# A nanobody against Clostridium FliT

The target is the flagellar protein FliT from Clostridium, or possibly one domain of it. The site is a mostly helical surface that mixes charged and hydrophobic side chains.

Target sequence: MKLDLERDMENLRDVTCELIDKLQKNDYDALENLMDERQKLLDNLEKLHCTKERYRDAIDQFQVITFQQKLSKIMAEKKHKLREKIDDISRRKSLTKGYNKHIGASIFSKKI

Starting nanobody: EVQLVESGGGLVQAGGSLRLSCVASGIDVEISYLAWYRQPPGNERDWVATILPSYTDYADSVKGRFTVSRDNAKNTLYLQMNSLEPEDTATYYCWDWENNIWGQGTLVTVSS

The predicted pose of the binder on its target:
Amino acid sequence: MKLDLERDMENLRDVTCELIDKLQKNDYDALENLMDERQKLLDNLEKLHCTKERYRDAIDQFQVITFQQKLSKIMAEKKHKLREKIDDISRRKSLTKGYNKHIGASIFSKKI
Amino acid sequence: EVQLVESGGGLVQAGGSLRLSCVASGIDVEISYLAWYRQPPGNERDWVATILPSYTDYADSVKGRFTVSRDNAKNTLYLQMNSLEPEDTATYYCWDWENNIWGQGTLVTVSS
């Protein structure tokens, strides 16, 4: 039965597309839930015992690499916009003490 | 070069229907994040609808009346507008998020 691999890859594409749209619109309310759902799908796909050819075929069928690249692009774009807001605030407060970057940001690694 | 060309605007009576087209070149609409925006006279551009391959979303003001779709063979995005109201009067633009490219717009006028 081929349902688990192809179903999970299709769901992965669908969740990824929704994430892209929510991020583009600065709609963060559903973001944590969507990211959790996406991670569960990636974990399930990692545990499947399918041939490498079958994985490749499903990735191609649902264009998973393409949408992962689009998600990465908008995540990087959003980090840039947050940085711009921080820099703008610093300029308006005049030029007191050196701006120390607080690097506590979670580094999201892609699982593919 | 990415180009988006809107067409299909015109004068229509309230309650009528109109279908807008956005012909794309330089991108593949099948995998693109595309949106319709509208700019009422003297106002800012407002988001209308978004389409991704497996995802669509609509502004509350148009839900149930407008439908976004695409024809991959013609590389064209559509906006079907039904039950038009005078408040829908605007210049309608299609937008490609990835390249930040806008079309030149097509004017829709809804008379009461």
């Amino acid at each position: 039965m081929k349902l688990d691999l192809e179903r999970d890859m299709e769901n992965l594409r669908d969740v990824t597309c929704e994430l892209i749209d929510k991020l583009q619109k600065n709609d963060y309310d559903a973001l944590e839930n969507l990211m959790d759902e996406r991670q569960k799908l990636l974990d399930n796909l990692e545990k499947l015992h399918c041939t490498k050819e079958r994985y490749r075929d499903a990735i191609d069928q649902f264009q998973v690499i393409t949408f992962q690249q689009k998600l990465s692009k908008i995540m990087a774009e959003k980090k840039h916009k947050l940085r711009e807001k921080i820099d703008d605030i610093s300029r308006r407060k005049s030029l007191t003490k050196g701006y120390n970057k607080h690097i506590g940001a979670s580094i999201f690694s892609k699982k593919i | 070069e990415v180009q988006l060309v809107e067409s299909g605007g015109g004068l229509v009576q309230a309650g009528g229907s109109l279908r807008l087209s956005c012909v794309a070149s330089g991108i593949d609409v099948e995998i693109s994040y595309l949106a319709w925006y509208r700019q009422p006279p003297g106002n800012e551009r407002d988001w209308v609808a978004t389409i991704l391959p497996s995802y669509t979303d609509y502004a509350d003001s148009v839900k149930g009346r407008f439908t976004v779709s695409r024809d991959n063979a013609k590389n064209t995005l559509y906006l079907q507008m039904n039950s038009l109201e005078p408040e829908d009067t605007a210049t309608y633009y299609c937008w490609d998020w990835e390249n930040n490219i806008w079309g030149q717009g097509t004017l829709v006028t809804v008379s009461s």

Numbering is sequential along each chain and follows no antibody scheme. All structures and binding outcomes here are computed, not measured. Each trial mutates the working design, the best nanobody so far.

## The three binding loops

Problem: Binder Thr50 grazes target Asp21 and Lys25, while binder Tyr55 lies against target Glu18 and Asp21 and hydrogen-bonds to the latter. How does Thr50Asn with Tyr55Leu look for binding?

Solution: Poor; predicted binding deteriorates sharply, and no reliable pose emerges. Leucine cannot hydrogen-bond to the acidic patch, a possible cause.

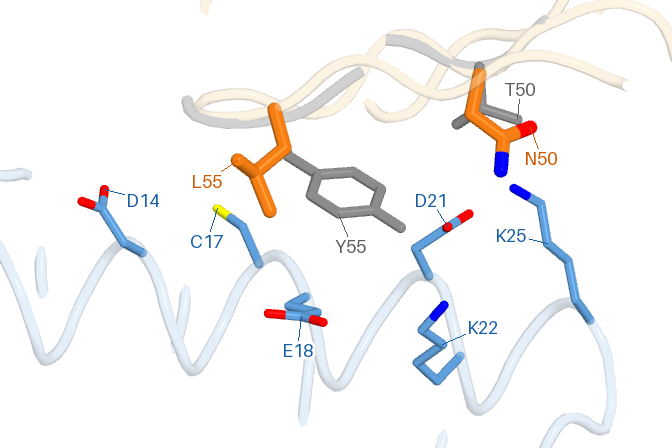
Tyr55Leu and Thr50Asn laid onto the earlier pose near target Glu18, Asp21 and Lys25, with old side chains gray, new ones orange and target residues blue. Each close-up shows one of several predicted models, with close polar atoms joined by dashes; only those that persist from model to model count as bonds in the text.

Problem: Binder Ile31 touches target Thr66 and Lys70. Binder Tyr33 covers target Ile20, Asp21 and Gln24, hydrogen-bonding to the last two. After Ile31Val, Tyr33Ser and Tyr55Asn, does the binder attach better?

Solution: No, it is predicted to attach far less well, with no dependable pose. Removing two rings probably strips away too much contact surface.

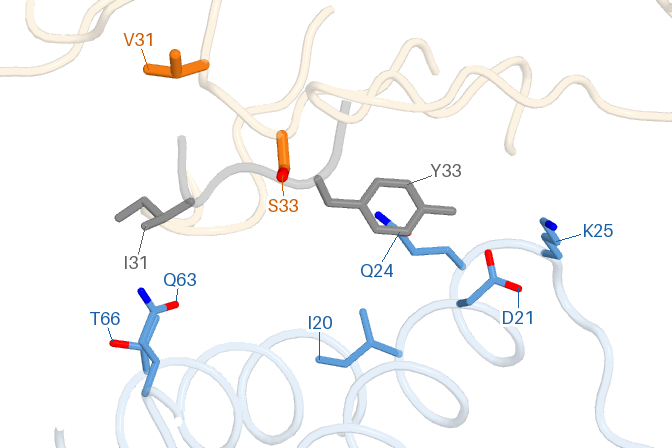
Tyr33Ser and Ile31Val near target Ile20, Asp21, Gln24 and Thr66.

Problem: Binder Ser54 hydrogen-bonds to target Asp14, and binder Glu98 forms a salt bridge with target Lys70. Does Ser54Arg with Glu98Asp reduce affinity?

Solution: No, predicted affinity rises greatly, and the working design takes both mutations. Arg54 forms salt bridges with target Glu10 and Asp14, despite the like charge of target Arg13 nearby, and Asp98 keeps the Lys70 bridge. The added charge pairing is a plausible reason, though neither mutation is tested alone.

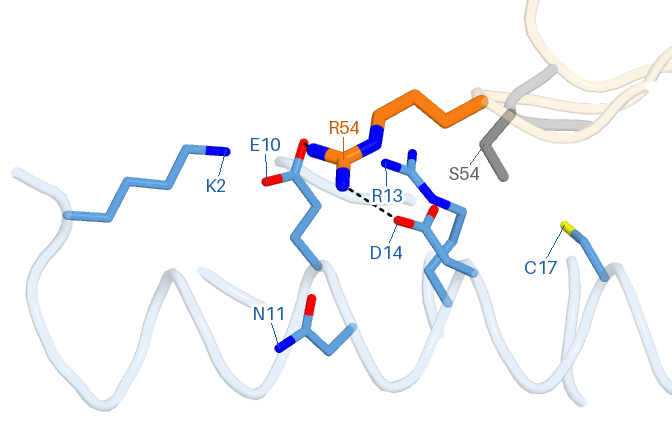
Ser54Arg near target Glu10, Arg13 and Asp14.

Problem: Binder Thr50 now hydrogen-bonds to target Lys25, and binder Pro53 rests on target Arg13 and Phe67. How do Thr50Asn and Pro53Gly alter recognition?

Solution: Predicted recognition improves, and both are kept. Asn50 hydrogen-bonds to target Asp21 as well as Lys25, as an amide can both donate and accept. Gly53 makes little contact, but binder Leu52 gains target Ile20, Phe67 and Lys70, perhaps because the loop is freer to settle.

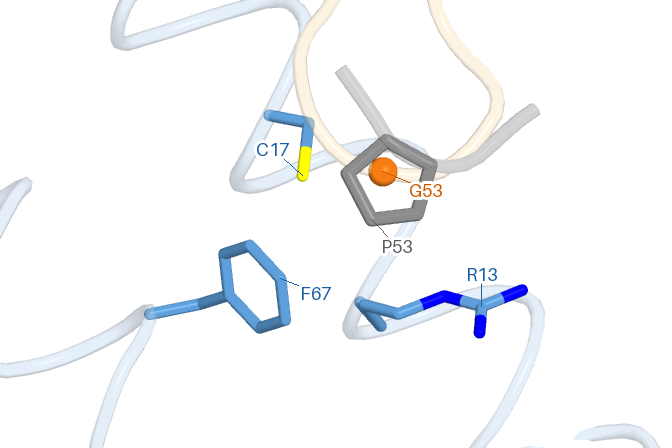
Pro53Gly near target Arg13, Cys17 and Phe67.

## Around target Asp21 and Lys25

Problem: Binder Tyr33 and Tyr55 each touch and hydrogen-bond to target Asp21. How does Tyr33Asp with Tyr55Ile look for binding?

Solution: Poor; modelled binding falls steeply. Asp33 only hydrogen-bonds to target Gln24, and Ile55 sits against target Cys17 and Glu18. Losing both bonds to Asp21 and placing a negative charge nearby probably hurts.

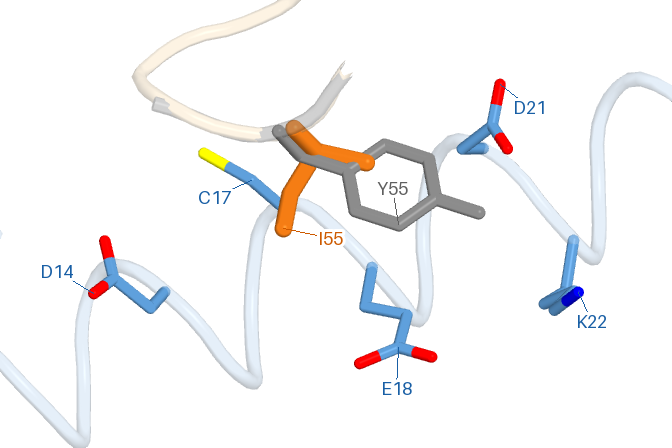
Tyr55Ile near target Cys17, Glu18 and Asp21.

Problem: Binder Tyr33 spans target Ile20, Asp21 and Gln24, and binder Leu52 meets target Cys17, Ile20, Phe67 and Lys70. After Tyr33Asn and Leu52Met, does the binder attach better?

Solution: No, predicted attachment is much weaker. Met52 retains all but Lys70, whereas Asn33 offers just a hydrogen bond to Gln24, suggesting that a small polar group cannot replace the ring.

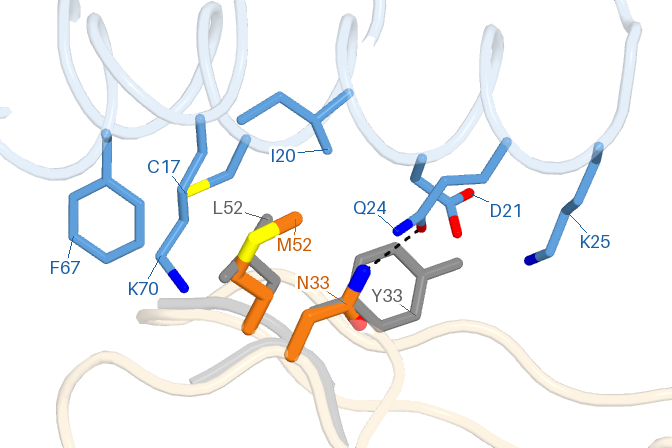
Leu52Met and Tyr33Asn near target Cys17, Ile20, Asp21, Gln24 and Phe67.

Problem: Binder Tyr33 and Asn50 hydrogen-bond to target Asp21, and binder Arg54 pairs with target Glu10 and Asp14. Do Tyr33Phe, Asn50Asp and Arg54His reduce affinity?

Solution: Yes, predicted affinity drops heavily, leaving no trustworthy pose. Two hydrogen-bond donors vanish, Asp50 may repel Asp21, and mostly neutral histidine is a weak substitute for arginine. Any of these could contribute.

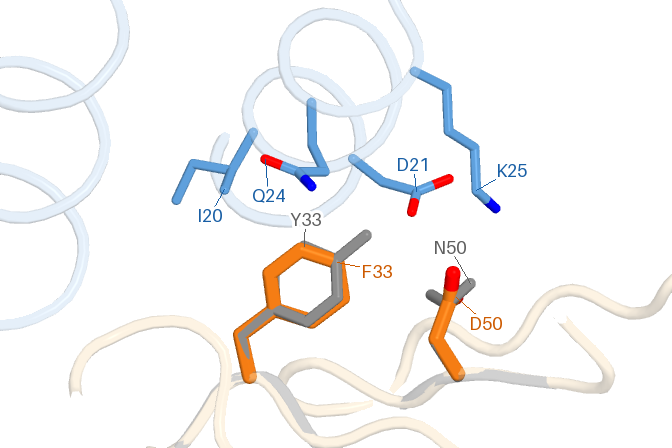
Tyr33Phe and Asn50Asp laid onto the earlier pose near target Asp21, Gln24 and Lys25.

Problem: Binder Ser32 brushes target Lys70, binder Asp98 pairs with that lysine, and binder Asn50 links target Asp21 and Lys25. How do Ser32Asp, Asn50Arg and Asp98Leu alter recognition?

Solution: Predicted recognition worsens greatly, and the pose is uncertain. Leucine cannot form a salt bridge, and Arg50 may crowd or repel Lys25.

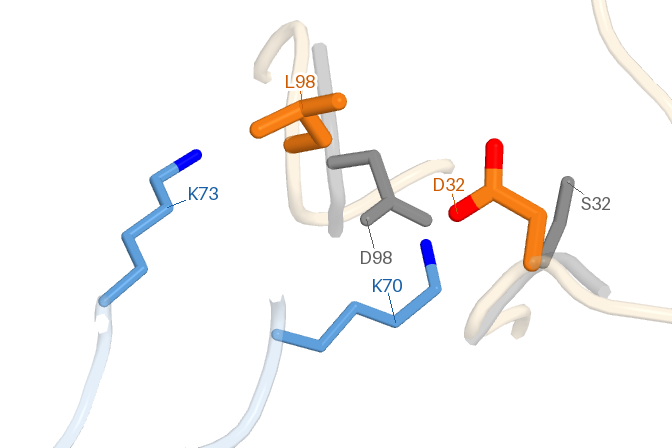
Asp98Leu and Ser32Asp laid onto the earlier pose near target Lys70 and Lys73.

Problem: Binder Asp57 forms a salt bridge with target Lys25, although close to target Asp21, which binder Tyr33 contacts. How does Tyr33Ser with Asp57Tyr look for binding?

Solution: Poor; computed binding is far worse, without a credible pose. Any relief from repulsion by Asp21 seems outweighed by losing the ring at 33 and the salt bridge.

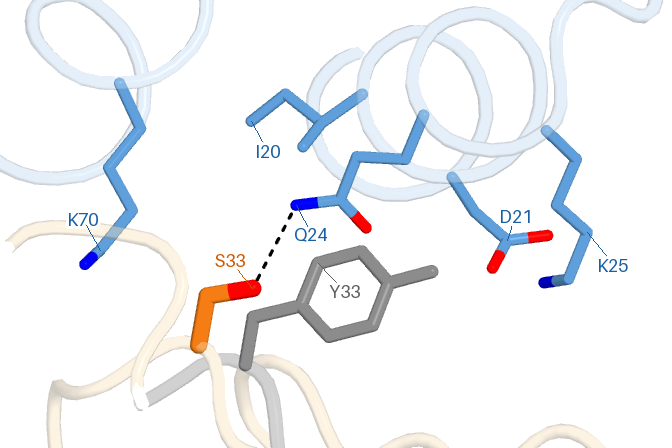
Tyr33Ser near target Ile20, Asp21 and Gln24.

## The helix face around target Cys17

Problem: Binder Asp28 has no steady contact, binder Leu52 sits on the patch around target Cys17, and binder Tyr55 meets target Glu18 and Asp21. After Asp28Glu, Leu52Ile and Tyr55His, does the binder attach better?

Solution: Yes, it is predicted to attach better, and all three enter the working design. Glu28 also lacks a steady partner, Ile52 keeps target Cys17, Ile20 and Phe67 but loses Lys70, and His55 reproduces the tyrosine's contacts. These contacts do not explain the gain.

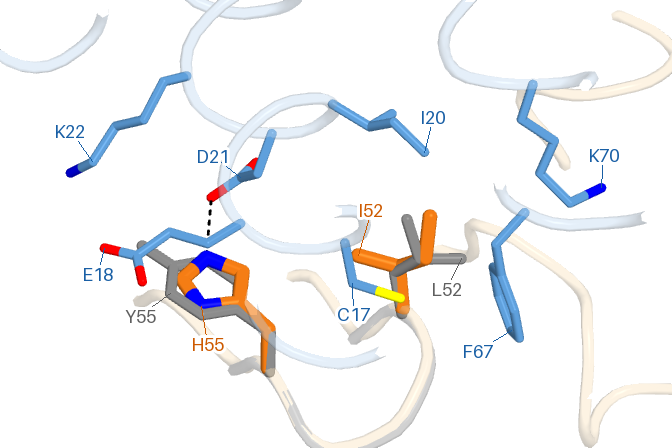
Leu52Ile and Tyr55His near target Cys17, Glu18, Ile20, Asp21 and Phe67.

Problem: Binder His55 hydrogen-bonds to target Asp21, and binder Trp95 only skims target Gln24. Does His55Tyr with Trp95Asn reduce affinity?

Solution: No, predicted affinity is about the same, so the working design stands. Tyr55 lies against target Glu18 and Asp21, here without the hydrogen bond, and Asn95 has no steady contact. Either ring appears acceptable at 55, and Trp95 seems to add little.

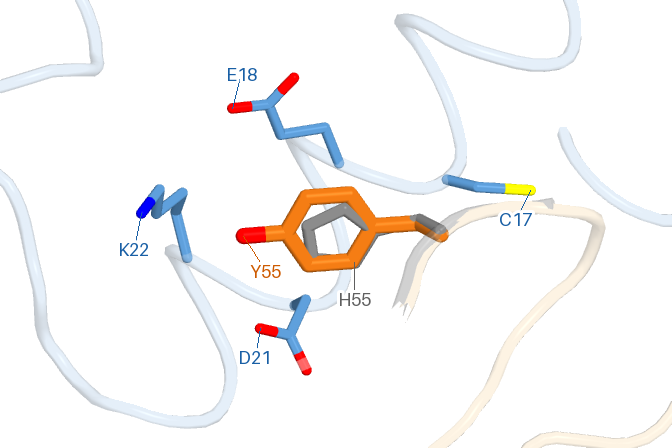
His55Tyr near target Glu18 and Asp21.

Problem: Binder Asn50 hydrogen-bonds to target Asp21 and Lys25, and binder Ile52 covers target Cys17, Ile20 and Phe67. How do Asn50Thr and Ile52Ala alter recognition?

Solution: Predicted recognition worsens. Thr50 scarcely reaches either partner, and Ala52 retains only Cys17. Lost hydrogen bonds and lost hydrophobic contact may both matter.

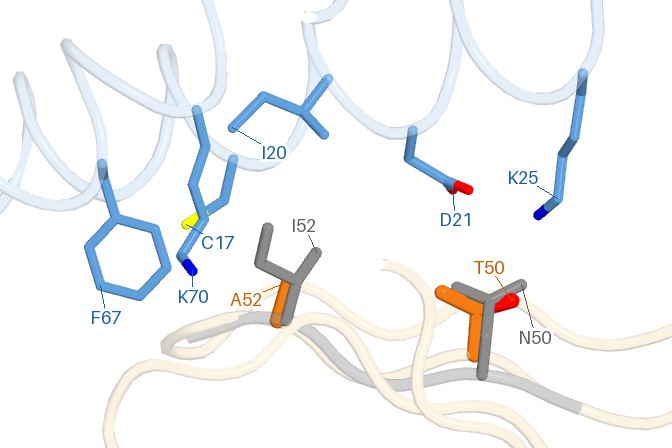
Ile52Ala and Asn50Thr near target Cys17, Ile20, Asp21, Lys25 and Phe67.

## CDR1 and the surrounding contacts

Problem: Binder Tyr33 lies across target Ile20, Asp21 and Gln24, and binder Arg54 bridges target Glu10 and Asp14. How does Tyr33Gln with Arg54Asn look for binding?

Solution: Poor; expected binding declines greatly. Gln33 only hydrogen-bonds to Gln24, and Asn54 hardly reaches the acids. Amides apparently cannot make up for the missing ring and charge.

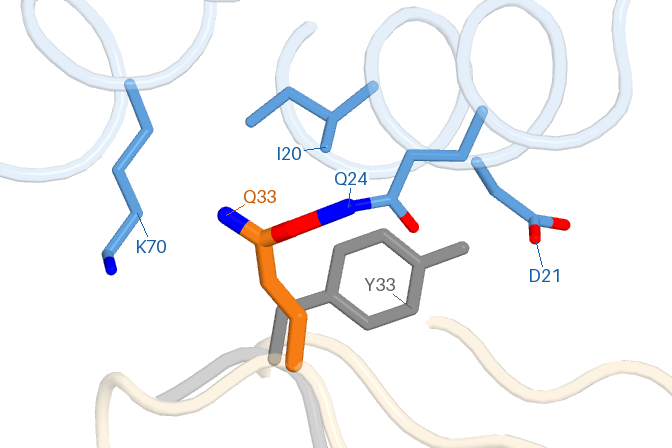
Tyr33Gln near target Ile20, Asp21 and Gln24.

Problem: Binder Tyr33 hydrogen-bonds to target Asp21. Binder Asp98 pairs with target Lys70 and makes a backbone hydrogen bond to target Lys73. After Tyr33Asn and Asp98Ser, does the binder attach better?

Solution: No, predicted attachment is far weaker, and no convincing pose appears. Giving up both a ring and a salt bridge is the likely cause.

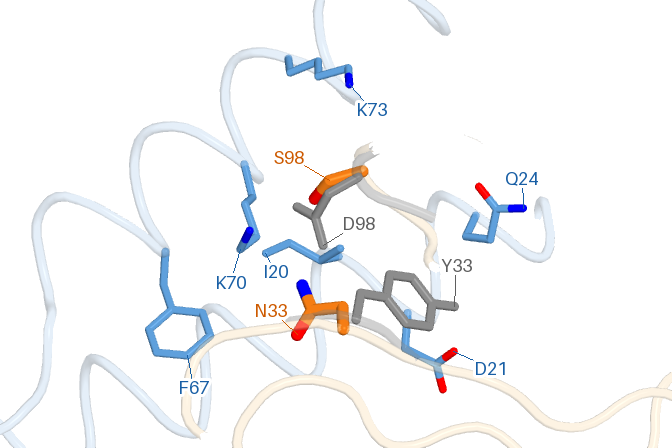
Tyr33Asn and Asp98Ser laid onto the earlier pose near target Asp21, Lys70 and Lys73.

Problem: Binder Ile31 rests on target Gln63, Thr66 and Phe67, and binder Asp98 pairs with target Lys70. Does Ile31Val with Asp98Glu reduce affinity?

Solution: No, modelled affinity stays about level, and neither is adopted. Val31 preserves those contacts and also presses on Lys70, while Glu98 bridges both Lys70 and target Lys73. Retaining each side chain's character seems sufficient.

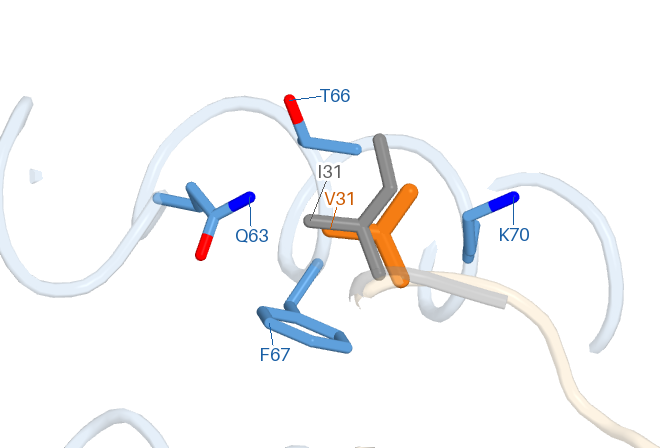
Ile31Val near target Gln63, Thr66, Phe67 and Lys70.

Problem: Binder Tyr33 donates a hydrogen bond to target Asp21, and binder Ile52 contacts target Cys17, Ile20 and Phe67. How do Tyr33Phe and Ile52Met alter recognition?

Solution: Predicted recognition worsens. Both new side chains cover the same target residues as before, but Asp21 loses its hydrogen bonds from binder positions 33 and 50. This points to the tyrosine hydroxyl, although methionine may share responsibility.

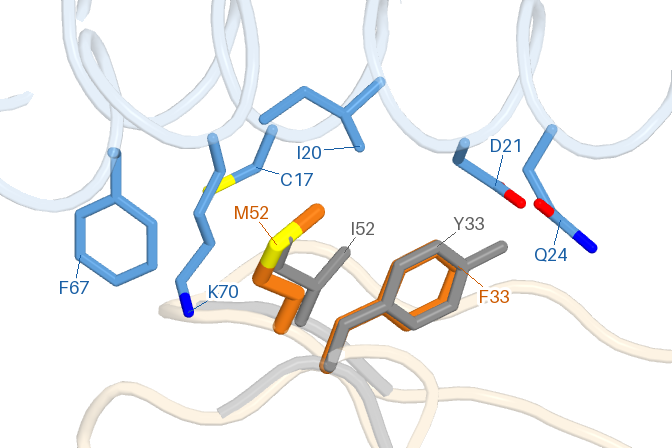
Ile52Met and Tyr33Phe near target Cys17, Ile20, Asp21 and Phe67.

## The whole interface

The best design carries Asp28Glu, Thr50Asn, Leu52Ile, Pro53Gly, Ser54Arg, Tyr55His and Glu98Asp. It is predicted to bind far better than the starting nanobody, with a confidently modelled interface.

Final nanobody: EVQLVESGGGLVQAGGSLRLSCVASGIEVEISYLAWYRQPPGNERDWVANIIGRHTDYADSVKGRFTVSRDNAKNTLYLQMNSLEPEDTATYYCWDWDNNIWGQGTLVTVSS

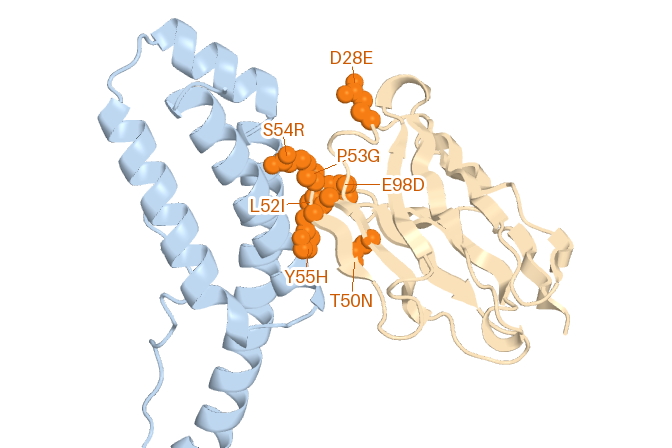
The final complex, with the target pale blue, the binder pale orange and side chains that differ from the start as orange spheres.

The predictions favor surrounding target Asp21 with hydrogen-bond donors: binder Tyr33, Asn50, and a polar ring, histidine or tyrosine, at 55. Every variant replacing Tyr33 fares worse, though each carries other mutations too.

They also favor complementary charges: binder Arg54 against target Glu10 and Asp14, binder Asp57 against target Lys25, and either acid at binder 98 against target Lys70.

For hydrophobic contact, the favored binder side chains are isoleucine or leucine at 52, beside Gly53, for target Cys17, Ile20 and Phe67, and isoleucine or valine at 31. Binder Trp47 on target Lys25 and binder Trp97 on target Lys70, Lys73 and Ile74 also contribute contacts but are never varied.

The predictions argue against shrinking the rings at binder 33 and 55, cutting 52 back to alanine, placing a charge at 50, or removing the salt bridges.